# Minibinder variants against a Pseudomonadota sigma factor

The target is a sigma-70 family RNA polymerase sigma factor from Pseudomonadota.

Target sequence: MSRKGVERLQQLITQGYDALRRQVAYRLGGSSDMASDALHEAYVRLASQDNLDEVRHPHAYLVNTAVNVAIDRIRSDARLLGDDEIEAVFEQARGAQPGLDSDLASRQRLDTAMRALQDMPPRQSALLIAHRVHGEDTESLARRWGISARMVRREIQTAAQTCMAAMEARDVPKKTR

Starting binder: MSIKGKLDLVLKIMELDSIIGKLFRVHDKTLSKGYKKQILDYIDELTYMASQYFNKLAEAEAQ

Folding the sequences together gives this model.
């Protein structure tokens, strides 16, 4: 990363650390300490990159990097990908952009997710709702349900994946492969 | 905001997070400077959208 990029990143953290930490804690489902650790790890990774000056929304980029690094969504051991694999991800990104949602499509996707929540194991749906909708932290959920905080996060992740898989299956396929 | 409205925001954030994670994974798996720039542009736009949805959810919870 260039000296200018590092200075920009440091200024971002100095000026808005509490807001960054709250958003990271929410998306990780963890404590303020876990969010601080994730932000530190994200800072170290981004400080080694040379593209930070090109980012239009550096606050959002830092938060998302922290979330993805901490939950291990960024993987470094895969082989180079072909154009078809990359373009498939771009198609998903285009489908998520503003102006592609209609009120009808949004209601249908919400209804599909609600049905998936009803059909999944009851603890998974209860944990997802309590955490993501009602904001209950994972340590409190762990105590209430008598399981580890790691298991709570794992079950919330599984519930989220189930909802997303259900919504993706309803969407019209982009291309035949 | 209603519970259904909050769930809608939650689902939008979750969907964006899934796509953003895929974009991060492919960024290091191409040698194309054009793809790398395009990946960064998508990450930037989608993370901004996710942050806007989160801010709406956080405002609703603060009230």
């Amino acid at each position: 990363m260039s000296r200018k990029g590092v200075e920009r990143l440091q200024q971002l953290i100095t000026q808005g650390y509490d807001a960054l930490r709250r958003q990271v804690a929410y998306r990780l489902g963890g404590s303020s300490d876990m969010a601080s650790d994730a932000l530190h790890e994200a800072y170290v990774r981004l400080a080694s990159q040379d593209n930070l000056d090109e980012v239009r929304h550096p606050h959002a980029y830092l938060v998302n990097t922290a979330v993805n690094v901490a939950i291990d969504r960024i993987r470094s051991d895969a082989r180079l990908l072909g154009d078809d694999e990359i373009e498939a991800v771009f198609e998903q990104a285009r489908g998520a952009q503003p102006g592609l949602d209609s009120d009808l499509a949004s209601r249908q996707r919400l209804d599909t997710a609600m049905r998936a929540l009803q059909d999944m194991p009851p603890r998974q749906s209860a944990l997802l709702i309590a955490h993501r909708v009602h904001g209950e932290d994972t340590e409190s959920l762990a105590r209430r349900w008598g399981i580890s905080a790691r298991m709570v996060r794992r079950e919330i992740q599984t519930a989220a994946q189930t909802c997303m898989a259900a919504m993706e299956a309803r969407d019209v396929p982009k291309k035949t492969r | 905001m209603s519970i259904k409205g909050k769930l809608d925001l939650v689902l939008k954030i979750m969907e964006l997070d899934s796509i953003i994670g895929k974009l991060f994974r492919v960024h290091d798996k191409t040698l194309s400077k054009g793809y790398k720039k395009q990946i960064l542009d998508y990450i930037d736009e989608l993370t901004y959208m996710a942050s806007q949805y989160f801010n709406k959810l956080a405002e609703a919870e603060a009230q």

All structures and binding effects described here are computed predictions, not experimental measurements.

## 1. What happens on changing the binder's lysine 29 to glutamine and glutamate 45 to histidine?

The pair is predicted to be tolerated, without gain, so the starting binder remains the working design. In the first helix, Gln29 loses lysine's contact with target Ala78 but still meets Leu80 and hydrogen-bonds to the Leu81 backbone. Position 45, in the second helix, only grazes the target either way.

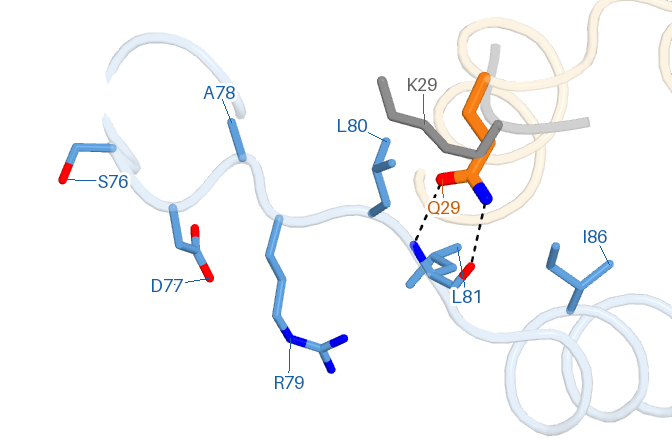
Lysine 29 to glutamine near target Ala78, Leu80 and Leu81, with the old side chain gray, the new one orange and target residues blue. Throughout, dashed lines are the polar contacts of just the one model drawn; a bond that most other predictions lack is treated as absent in the text.

## 2. How does leucine 16 to aspartate affect binding?

Predicted binding is far weaker, and leucine stays. This first-helix residue only brushes target Ala96, and the variant cannot be placed reliably, so contacts do not explain the loss. A charge may be costly in partly buried surroundings.

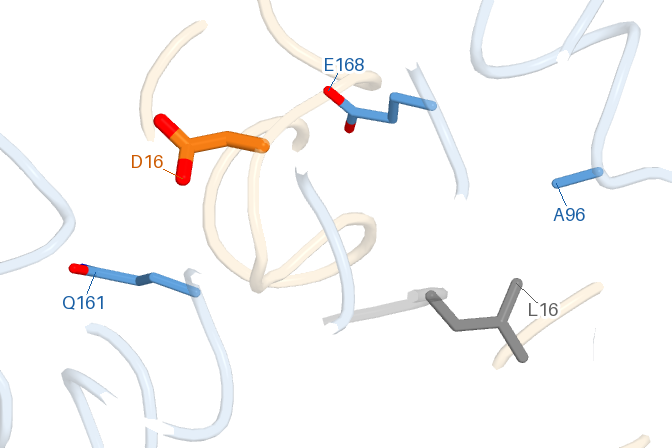
Leucine 16 to aspartate, overlaid on the working design's pose, near target Ala96, Gln161 and Glu168.

## 3. What does glutamate 15 to isoleucine do?

This substitution is predicted to be advantageous and enters the working design. The first helix gives up Glu15's salt bridge to target Arg109, while Ile15 keeps contact with target Met164 and Met167 and adds Leu100. A hydrophobic side chain probably suits this greasy patch, and binder Asp8 takes over the pairing with Arg109.

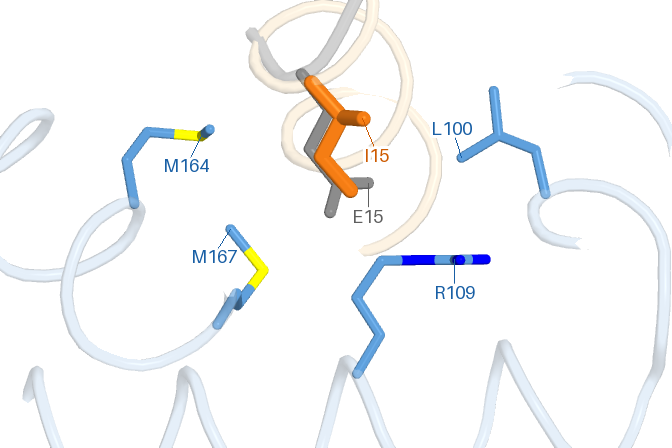
Glutamate 15 to isoleucine among target Leu100, Arg109, Met164 and Met167.

## 4. What follows from methionine 14 to valine with tyrosine 42 to methionine?

The variant is expected to be a weaker binder and is set aside. Val14 reaches target Met164 but no longer Ala160. In the second helix, Met42 keeps target Phe90 but loses Ala93 and Arg94. Either loss of packing could be responsible.

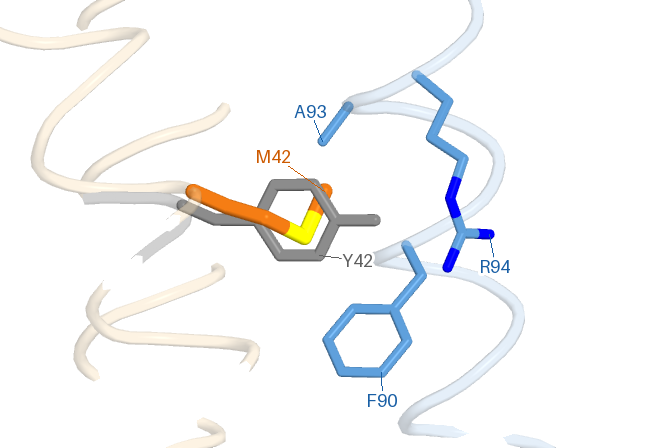
Tyrosine 42 to methionine beside target Phe90, Ala93 and Arg94.

## 5. What about methionine 14 to threonine, leucine 40 to glutamate and tyrosine 42 to leucine?

Together they are predicted to be damaging, and none is kept. Thr14 only skims target Ala160 and Met164, and Leu42 loses target Arg94. Glu40 gains a hydrogen bond to target Asn51. Shrinking residues 14 and 42 again looks costly, though neither is tested alone.

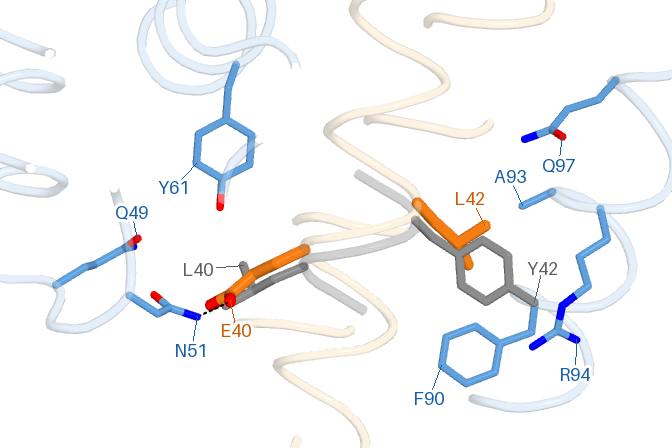
Tyrosine 42 to leucine and leucine 40 to glutamate, with target Asn51, Tyr61, Phe90 and Ala93.

## 6. How do aspartate 8 to serine and phenylalanine 54 to tyrosine fare?

Predicted binding is about the same, so the working design stands. Ser8 lacks aspartate's hydrogen bond to target Ser106 and salt bridge to Arg109, suggesting that these are dispensable. In the second helix, Tyr54 rests against target Gln23 and Tyr26 as phenylalanine does.

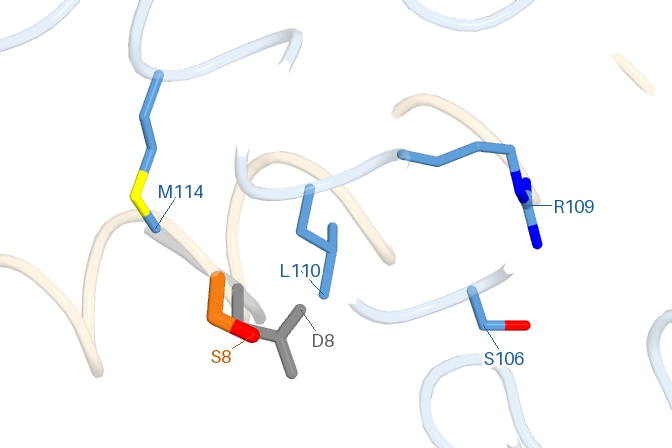
Aspartate 8 to serine near target Ser106, Arg109 and Leu110.

## 7. Does alanine 50 to glutamate make a difference?

It is predicted to be harmless but brings no benefit and is not adopted. Ala50 lies at the fringe of target Arg27, and glutamate forms no lasting contact despite their opposite charges.

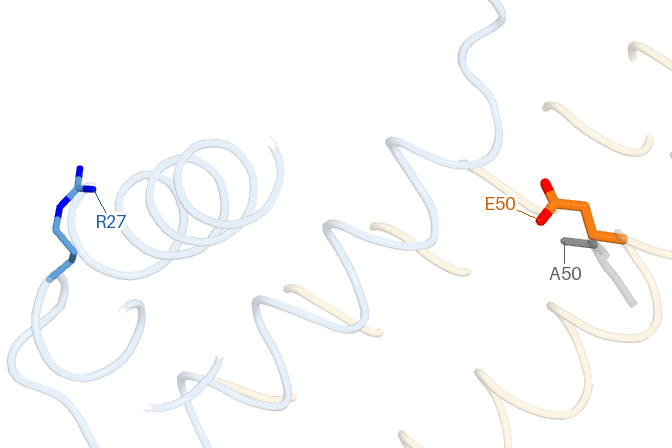
Alanine 50 to glutamate with target Arg27.

## 8. What comes of glutamine 38 to phenylalanine with tyrosine 53 to valine?

The pair is predicted to be very harmful and is dropped. Residue 38 meets target Phe90 in both forms, whereas Val53 cannot supply tyrosine's hydrogen bond to target Asp101. Binder Asp8 also loses its hydrogen bond to target Ser106. These losses may matter, but harm from the bulkier Phe38 cannot be excluded.

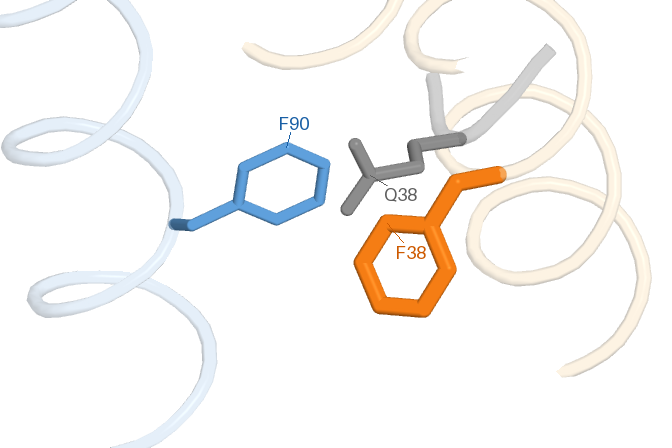
Glutamine 38 to phenylalanine beside target Phe90.

## 9. What is the effect of glutamate 61 to asparagine?

Predicted binding is stronger, and Asn61 joins the working design. Near the end of the second helix, it preserves contact with target His134 and adds a hydrogen bond to the Val133 backbone. Unlike glutamate's carboxylate, its amide can donate hydrogen bonds, which may explain the gain.

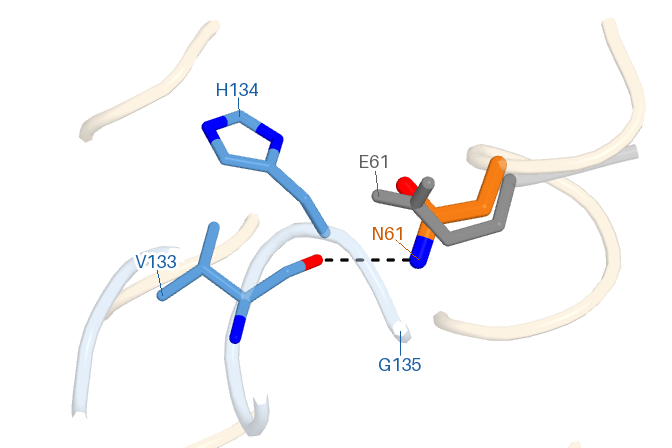
Glutamate 61 to asparagine beside target Val133, His134 and Gly135.

## 10. How does the binder respond to isoleucine 13 to glutamine and leucine 40 to lysine?

The combination is predicted to be helpful, and both carry forward. Residue 13 remains marginal to the interface. Lys40 exchanges leucine's packing against target Tyr61 for a hydrogen bond to the Asp50 backbone. Lysine's long, charged side chain plausibly suits this polar edge, although its contribution is not isolated.

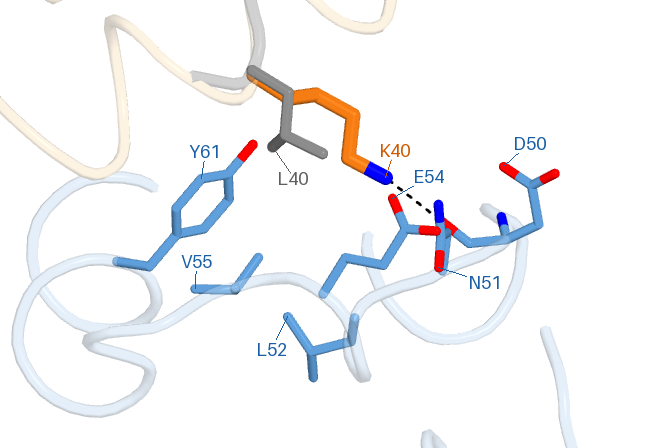
Leucine 40 to lysine near target Asp50, Asn51, Glu54 and Tyr61.

## 11. What do lysine 6 to glutamate, aspartate 28 to glycine and leucine 31 to alanine do together?

A weaker binder is expected, so the working design is unchanged. Glu6 largely withdraws from target Val133, Gly28 forfeits a salt bridge to target Arg45, and Ala31, in the binder's loop, scarcely reaches target Leu80. Any of these could contribute.

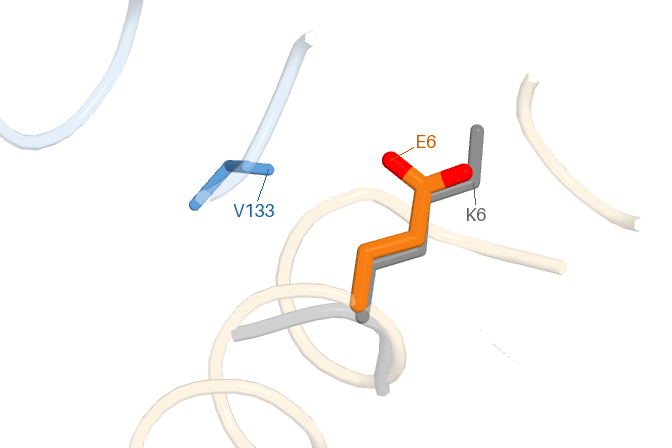
Lysine 6 to glutamate beside target Val133.

## 12. What happens with threonine 47 to glycine?

The substitution is predicted to be tolerated, but the working design keeps threonine. Removing this second-helix side chain leaves only faint contact with target Ala60 and Asn64, while binder Ser51 gains a hydrogen bond to target Gln23. Threonine's packing seems either minor or compensated.

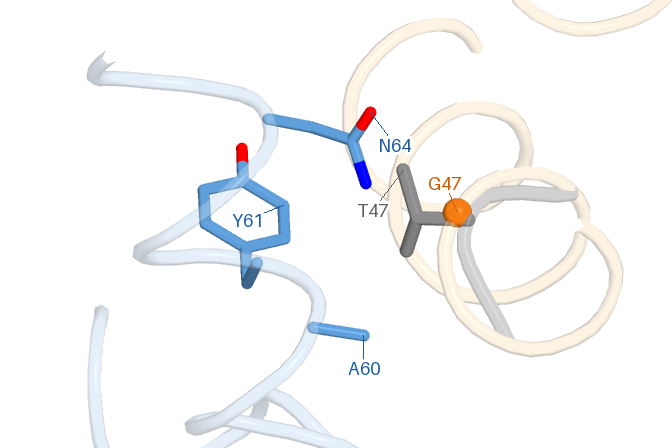
Threonine 47 to glycine opposite target Ala60, Tyr61 and Asn64.

## 13. Where do leucine 11 to glutamine and aspartate 44 to valine lead?

Predicted binding is far weaker, and both are discarded. Leu11 nestles among target Arg109, Leu110, Ala113 and Met167. Asp44 hydrogen-bonds to the backbone of target Arg56 and His57 and pairs with Arg56's charge. The variant has no dependable bound structure, but a polar group in the hydrophobic site, a nonpolar one at the loop, or both could be the cause.

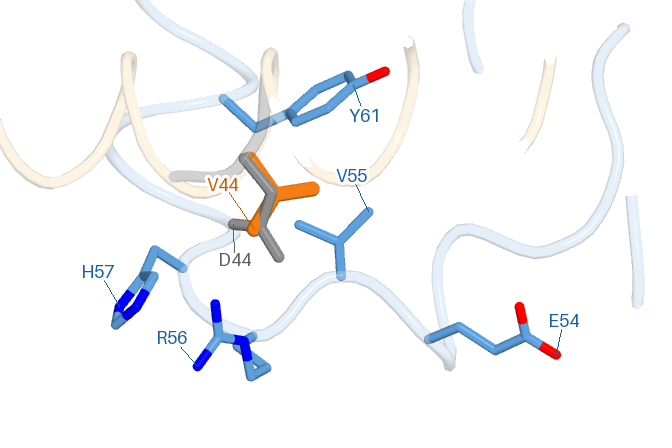
Aspartate 44 to valine, overlaid on the working design's pose, near target Val55, Arg56 and His57.

## 14. What results from glutamine 13 to isoleucine, isoleucine 39 to alanine and threonine 47 to glycine?

The set is predicted to be advantageous and passes into the working design. The restored Ile13 stays peripheral, and Gly47 again loosens contact with target Ala60 and Asn64. Ala39 still touches target Phe90, while binder Val26 gains contact with target Ile86, Val89 and Phe90. Smaller side chains may let the helices settle closer, but no single substitution can be credited, and Gly47 alone is neutral in trial 12.

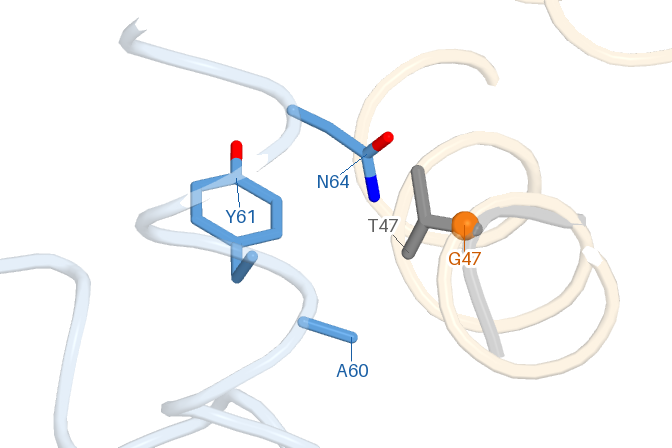
Threonine 47 to glycine with target Ala60, Tyr61 and Asn64.

## 15. Do aspartate 8 to glutamine and methionine 49 to isoleucine alter binding?

Predicted binding is essentially unchanged, and neither is retained. Gln8 keeps target Leu110 but loses the polar links to Ser106 and Arg109, which again appear optional. Residue 49 shifts from target Gln97 to neighboring Pro98.

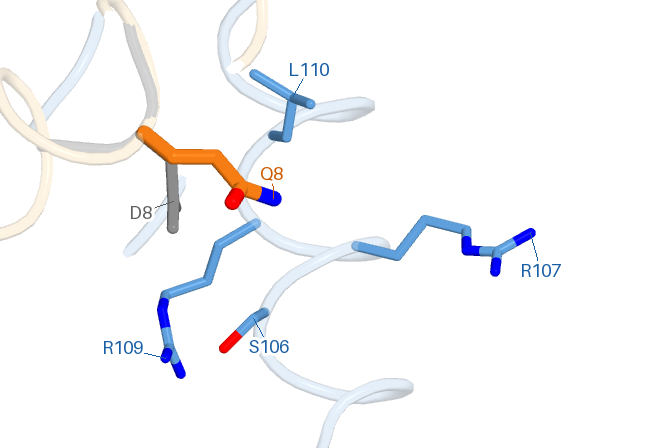
Aspartate 8 to glutamine near target Ser106, Arg109 and Leu110.

## 16. How do tyrosine 35 to isoleucine, alanine 39 to isoleucine and phenylalanine 54 to tyrosine fare?

They are predicted to be harmful together and are left out. Early in the second helix, Ile35 retains target Phe90 but loses Asp83, Ile86 and the hydrogen bond to Glu87. Residues 39 and 54 keep their partners, though binder Val26 loses target Phe90. Since Tyr54 is tolerated in trial 6, positions 35 and 39 are the likelier causes.

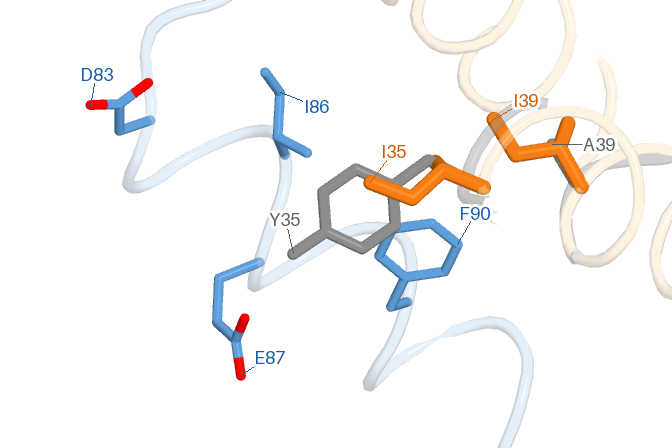
Tyrosine 35 to isoleucine and alanine 39 to isoleucine beside target Asp83, Ile86, Glu87 and Phe90.

## 17. What does phenylalanine 24 to serine do?

It is predicted to be damaging, so phenylalanine stays. Its ring extends from the first helix across target Asn64, Thr65 and Asn68, whereas serine only brushes Asn68, Asp72 and Arg75. Even this polar surface apparently benefits from broad packing.

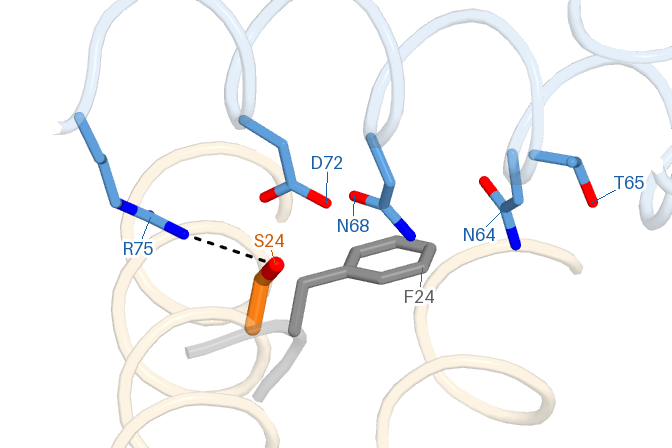
Phenylalanine 24 to serine near target Asn64, Thr65 and Asn68.

## Which design comes out ahead?

The working design from trial 14 is the best overall and is expected to be a far stronger binder than the start. It carries glutamate 15 to isoleucine, isoleucine 39 to alanine, leucine 40 to lysine, threonine 47 to glycine and glutamate 61 to asparagine.

Final binder: MSIKGKLDLVLKIMILDSIIGKLFRVHDKTLSKGYKKQAKDYIDELGYMASQYFNKLAEANAQ

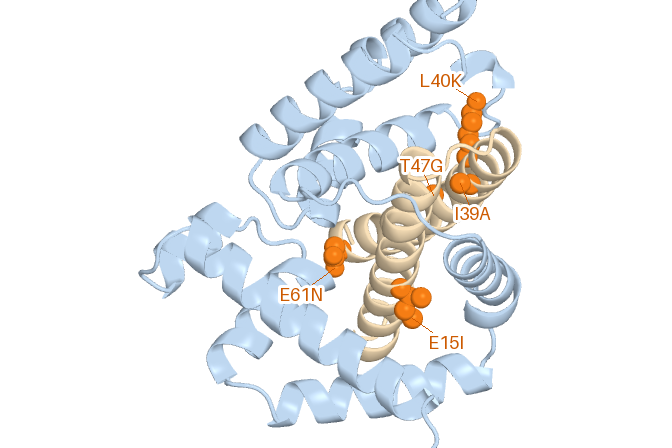
The final complex, with the target pale blue, the binder pale orange and side chains that differ from the start as orange spheres.

## What does this target want from a binder?

The predictions favor extensive packing along both helices. Single substitutions support hydrophobic residues at binder positions 15 and 16, near target Leu100, a large ring at 24, and an amide at 61 that reaches the target backbone.

Grouped substitutions give less certain support to the binder's hydrophobic Leu11 and Met14, its tyrosines at 35, 42 and 53, and Asp44 against the target's Arg56 loop. They also lean toward a small residue at 39 and lysine at 40, which pairs with target Glu54 in the final model.

Binder positions 8, 29, 45, 47, 49, 50 and 54 appear to accept the alternatives tried. The predictions disfavor aspartate at 16, serine at 24, and combinations that trim large packing side chains or strip the polar groups from 28, 44 or 53.